Q: A phenylalanine sits among isoleucines and leucines on a helical surface of MntR, a bacterial transcriptional regulator. How do mutations affect a minibinder designed for this site?

Target: MISDHTAEKPLTSVMEDYLEAIYDLEKDQRVVRVRDIAKKMDVKMPSVTSMLKTLNERRLVHYEKYEYVELTDDGANIGREIRRKHELIRKFLTEILQIDFKTADEDACKIEHTLSPVTLDSLTDFIEFIHICPMGGDRPTLFEEYRRKKSC

Starting binder: GPEDEEERLKAEIAALILLIFAAAAAIYMIPGDDERARRLRARLREIARDALRRLSRLWEEQERREEEERRRRRG

A model of the two together, with the target as the first chain:
């Protein structure tokens, strides 16, 4: 498993989309139901129920028939990581390439689904690396801080 | 064959994505805000945006091939 050391087995893109969706819903709601997921994913409730059973078997969600849905710690970690990578890619497109938010958000999603997990992880790791310590010297970071200070 | 063509399409898409990020990283690493820095960043943005346009065409081609394969399996 290359893309995430906390994942036990390779996840499909659809499984990842579900975990990200449930993660987002848990931030907005205390109770997540099958219908909430179906609405957010634009799919029918039987499809959601089938996927939740699969995710439950993988210990990524807690799901009882006709009950609410909760992420396990592992499921939440995966959902959080997927959201983080999406945001890293989108922000890189908007801030560096000056692409509008809507286009960048859509392209980030396509990039995430197109790249292999290994390539995606390497790319997002690189984005983070250049923000923290690009040449050991912080030139991009110093420029970003300068720009932020000017806006104050 | 068809499998070789699909692999080439995926590889080209991946290469364009990497080019886009390489250009973005280069823009990010350019210090300063003088005229030379601004011009270099503008050139890199143009390269990245051109790659995005090519990528959009390849994503459409990938969708077309997937639709054709579904039609063959139904027929």

A: The structures and binding effects here are computed, and none has been tested experimentally. That phenylalanine is the target's F92, which the binder's first helix covers while its second runs past target L97 to I99. Each variant is compared with the reference, the best design so far.

Q: Binder R49, in the second helix, hydrogen-bonds to the backbone of target L97 and Q98. Does R49H compromise binding?

A: No, it is a predicted improvement and becomes the reference. Histidine keeps the L97 bond and packs against target I99, which may outweigh losing the Q98 bond and binder F21's contact with target I111.

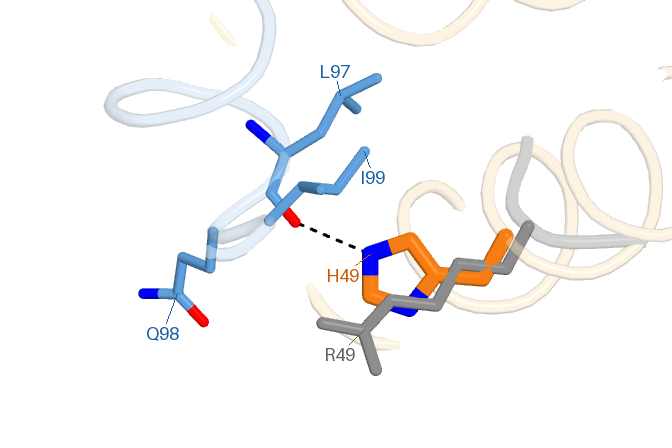
R49H beside target L97, Q98 and I99, with the old side chain gray, the new one orange and target residues blue. These views use one predicted model apiece and draw its polar contacts as dashes; the discussion ignores those that don't recur across predictions.

Q: Binder H49 now holds target L97 and I99. Does H49F make a better binder?

A: No, a far poorer one is predicted, with no reliable bound arrangement. Phenylalanine lacks the hydrogen-bond donor that arginine and histidine share, which may be the reason.

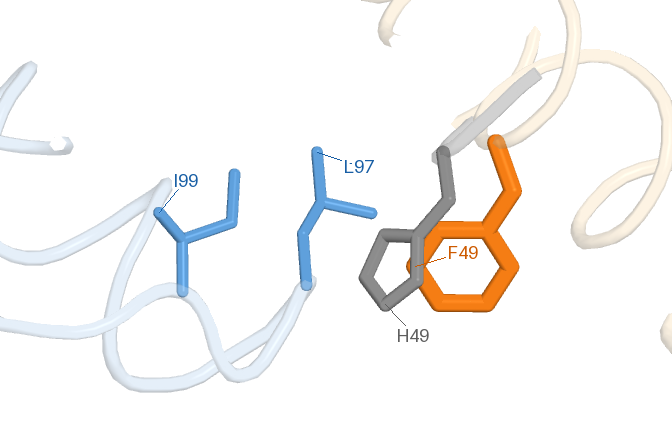
H49F near target L97 and I99.

Q: Binder F21, in the first helix, touches target F92 and L123, and binder A48 touches L97. What happens with F21W and A48I?

A: Predicted binding gets much weaker, and the binder has no dependable placement. Both side chains grow, so either might crowd the interface.

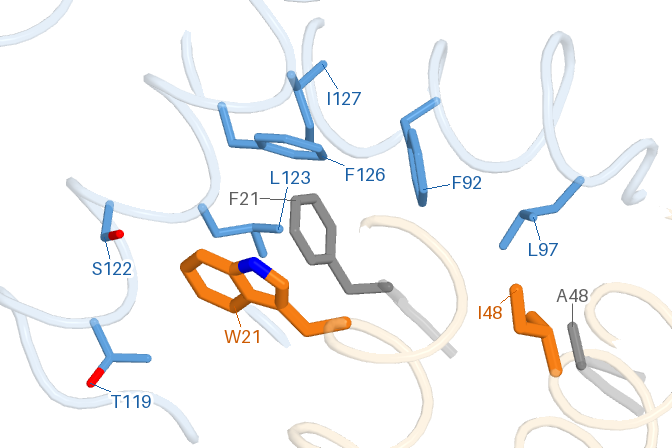
F21W and A48I near target F92, L97 and L123.

Q: Binder I13 only grazes target T114. Does I13K, with F21R replacing the ring against F92 and L123, compromise binding?

A: Yes, severely, in a model that finds no convincing complex. Burying arginine's charge among hydrophobic residues is a likely cost, though I13K may contribute.

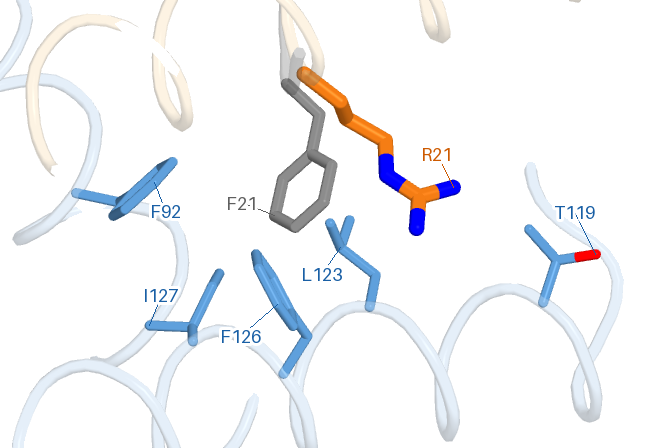
F21R laid onto the earlier design's pose, near target F92, L123 and I127.

Q: Binder A24 rests on target F92 and L97. Is A24G with F21R, at the neighboring F92 contact, a better binder?

A: No, it is predicted to be far poorer, again with an uncertain placement. Arginine is common to both variants, which casts suspicion on it.

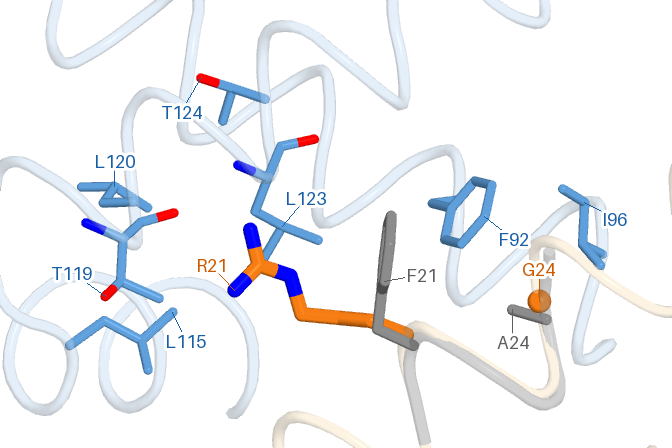
F21R and A24G laid onto the earlier design's pose, near target F92, I96 and L123.

Q: What happens with A24G alone, removing that methyl from F92 and L97?

A: Predicted binding improves, and this becomes the reference. Glycine just brushes target F92, I96 and L97, while binder F21 regains I111. Glycine usually destabilizes helices, but here it may let the surfaces settle closer. The result also points to F21R as the earlier problem.

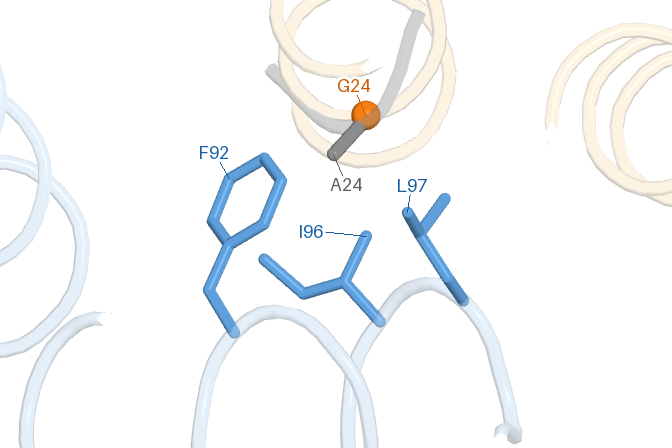
A24G beside target F92, I96 and L97.

Q: Binder A26 has no consistent target contact. Does A26R compromise binding?

A: No, it matches the reference in the prediction and is not kept. Arginine finds no steady partner either, presumably facing solvent.

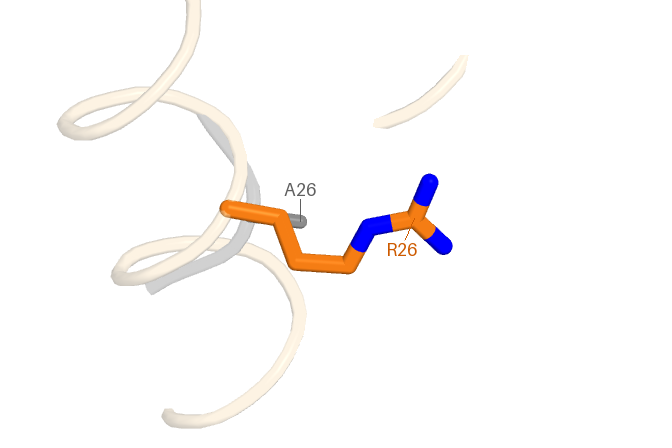
A26R, with no target residue close enough to draw.

Q: Binder I13 skims target T114, and binder M29 lies against M135. Do I13A and M29Y make a better binder?

A: Yes, the model favors them, and both enter the reference. Alanine still skims T114, while tyrosine spans target I130, M135 and R139, although binder Y28 loses M135. The ring's broader coverage plausibly helps, but neither mutation is isolated.

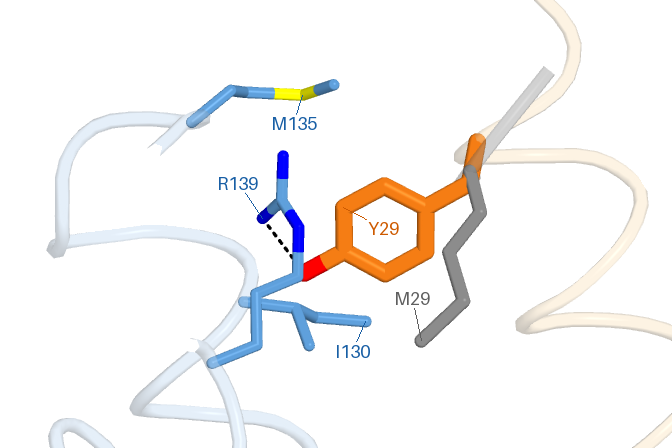
M29Y against target I130, M135 and R139.

Q: Binder K10 has no steady contact, and F21 touches target F92, I111, L123 and I127. Binder R45 hydrogen-bonds to target I96's backbone and touches L97 and Q98, while W59 covers D107, K110 and I111 and hydrogen-bonds to T114. What happens with K10H, F21K, R45Y and W59L?

A: Computed binding weakens drastically, leaving no trustworthy complex. Three well-connected residues change together, so the blame cannot be divided.

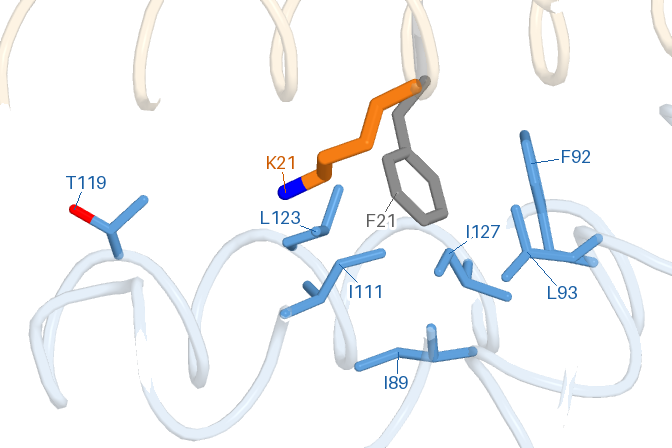
F21K laid onto the earlier design's pose, near target F92, I111, L123 and I127.

Q: Binder A14 lightly touches target T114 and L115. Does A14L compromise binding?

A: No, predicted binding is about level, so the reference stands. Leucine only grazes L115, apparently finding little to fill.

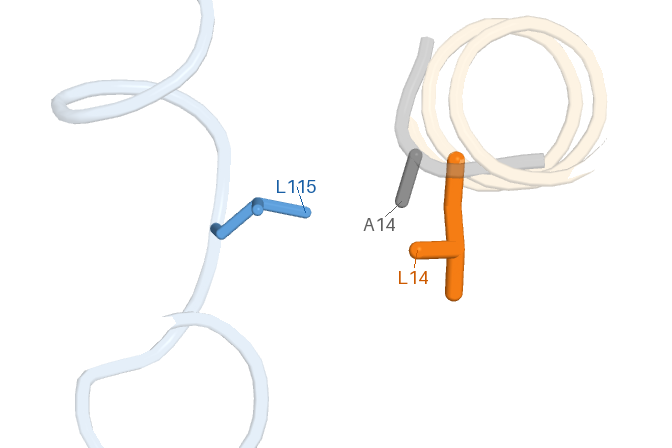
A14L near target L115.

Q: Binder G24 brushes target F92, I96 and L97, and R45 holds I96 to Q98. Do G24V and R45Y make a better binder?

A: No, a poorer one is expected. Valine packs on F92 and I96, while tyrosine keeps only L97, losing the hydrogen bond. Binder I20 and Y28 gain packing, but F21 loses target I111, I27 loses I96, and Y28 loses a hydrogen bond to I130's backbone. Valine may wedge the helix aside, or arginine may be missed.

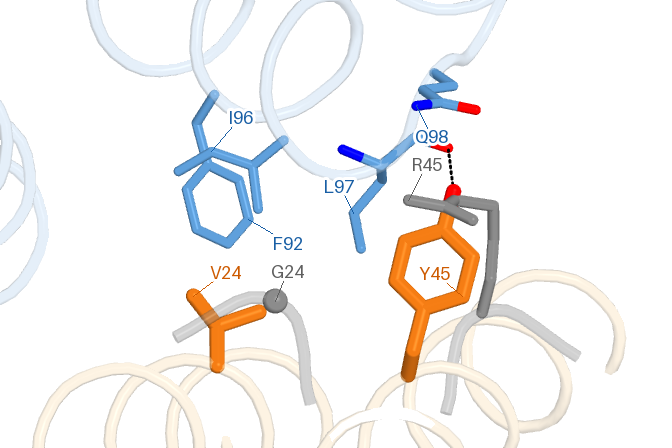
R45Y and G24V near target F92, I96, L97 and Q98.

Q: Binder F21 sits among target F92, I111, L123 and I127, and Y29 covers I130, M135 and R139. What happens with F21N and Y29H?

A: Modeled binding falls sharply, with no clear way to dock. Small, polar asparagine probably leaves a hydrophobic pocket unfilled, though histidine could also cost something.

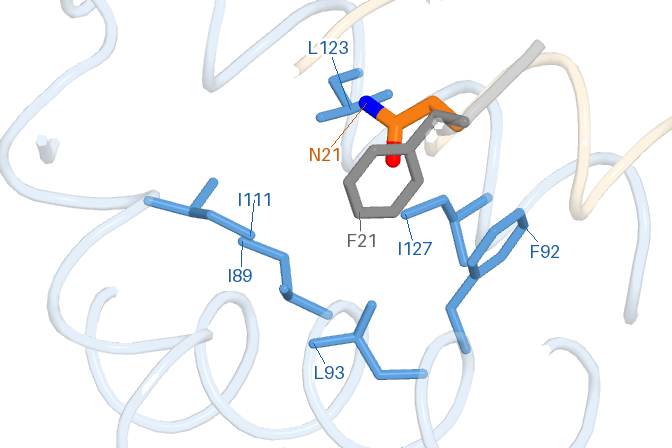
F21N laid onto the earlier design's pose, near target F92, I111 and L123.

Q: Binder I17 packs against target I111, T114 and L115. Does I17L compromise binding?

A: Yes, it is predicted to. Leucine touches the same residues and binder Y28 regains target M135, so the contacts don't explain the loss. Isoleucine's branching may simply fit better.

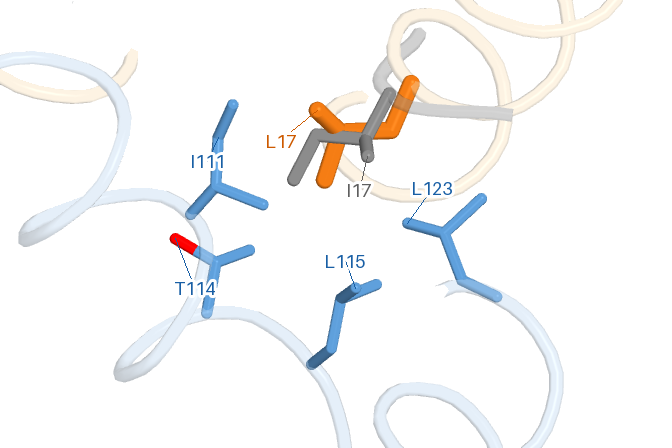
I17L against target I111, T114 and L115.

Q: Binder K10 lacks a steady partner, and I27 touches target I96. Do K10Q and I27V make a better binder?

A: No, the predictions are on par, and the pair is not adopted. Valine keeps I96, and glutamine hydrogen-bonds to target T114's backbone, perhaps too exposed to water to gain much.

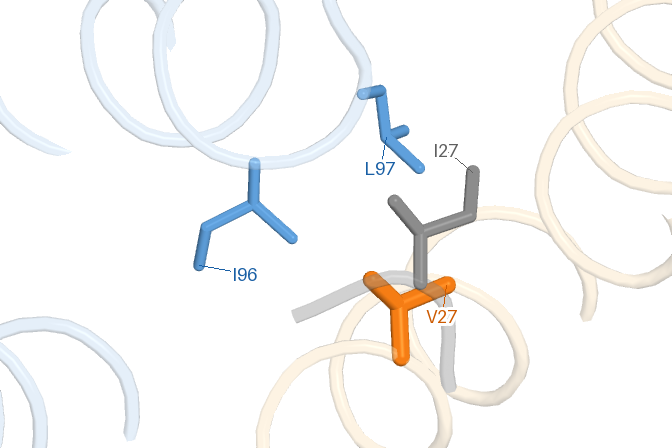
I27V near target I96 and L97.

Q: Binder A13 grazes target T114, F21 fills its pocket, A25 grazes F92 and F126, and L52 touches I99. What happens with A13G, F21N, A25V and L52M?

A: Expected binding gets far weaker, and no credible complex emerges. Losing F21 is again the likely cause, though the other mutations cannot be cleared.

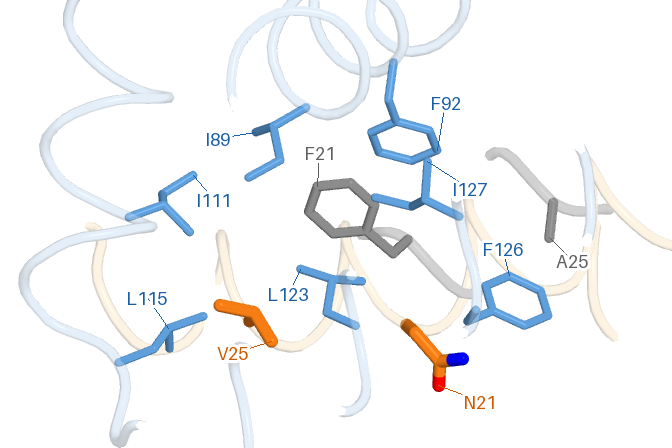
F21N and A25V near target F92, L123 and F126.

Q: Binder A23 has no steady contact, A25 grazes target F92 and F126, and I27 touches I96. Binder Y28 touches I96 and I130, hydrogen-bonding to the latter's backbone. Do A23L, A25I, I27V and Y28F compromise binding?

A: No, they are a predicted improvement, and all join the reference. I25 packs against both target rings, V27 keeps I96, and F28 keeps its packing without the hydrogen bond. L23 makes no lasting contact. Fuller packing at 25 is a plausible reason, but it is not isolated.

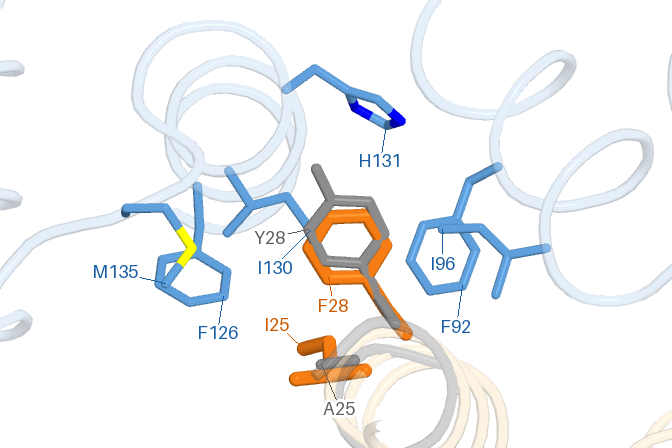
Y28F and A25I near target F92, I96, F126 and I130.

Q: Binder A14 skims target T114 and L115, and I20 skims F92 and L97. Do A14Q and I20V make a better binder?

A: No, they are modeled as on par, so the reference stays. Glutamine packs on T114 and hydrogen-bonds to its backbone, while valine brushes target F92, L93 and L97. As with K10Q, an added bond here seems to bring little.

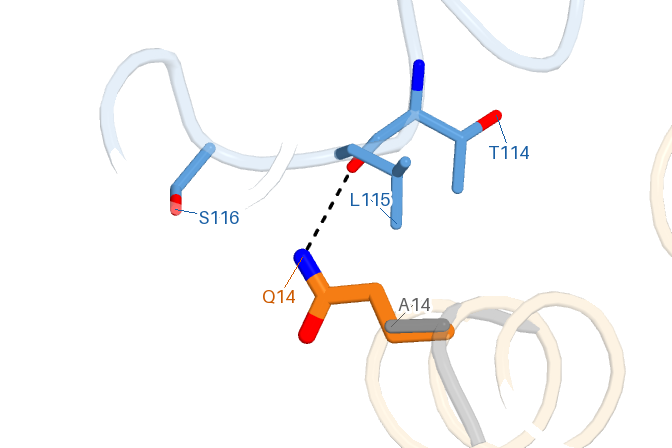
A14Q near target T114, L115 and S116.

Q: Which design is best overall?

A: The one carrying I13A, A23L, A24G, A25I, I27V, Y28F, M29Y and R49H, which is predicted to bind far better than the start, with a confidently modeled interface.

Final binder: GPEDEEERLKAEAAALILLIFALGIAVFYIPGDDERARRLRARLREIAHDALRRLSRLWEEQERREEEERRRRRG

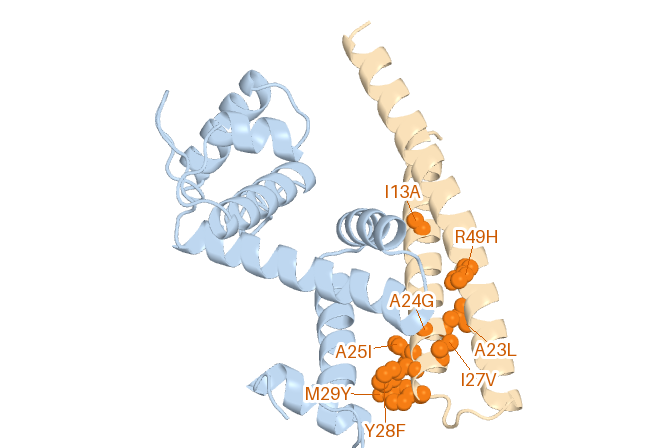
The final complex, with the target pale blue, the binder pale orange and side chains that differ from the start as orange spheres.

Q: What does this target want from a binder?

A: The predictions favor a closely fitted hydrophobic first helix. Binder F21 sits among target I89, F92, I111, L123 and I127, and every variant replacing it fares far worse, though it never changes alone. Isoleucine beats leucine at 17, and glycine beats alanine at 24. I25 covers target F92 and F126, V27 meets I96, and aromatic rings at 28 and 29 cover I130.

On the second helix, the favored design keeps hydrogen-bond donors, R45 and H49, facing the backbone of target I96 and L97. Binder A48 and L52 pack on L97 and I99, and W59 lies over D107, K110 and I111 while bonding to T114.

The predictions argue against charged, polar or larger residues at binder 21, phenylalanine at 49, and valine at 24 paired with tyrosine at 45. The mutations tried at 14 and 26 offer no clear gain.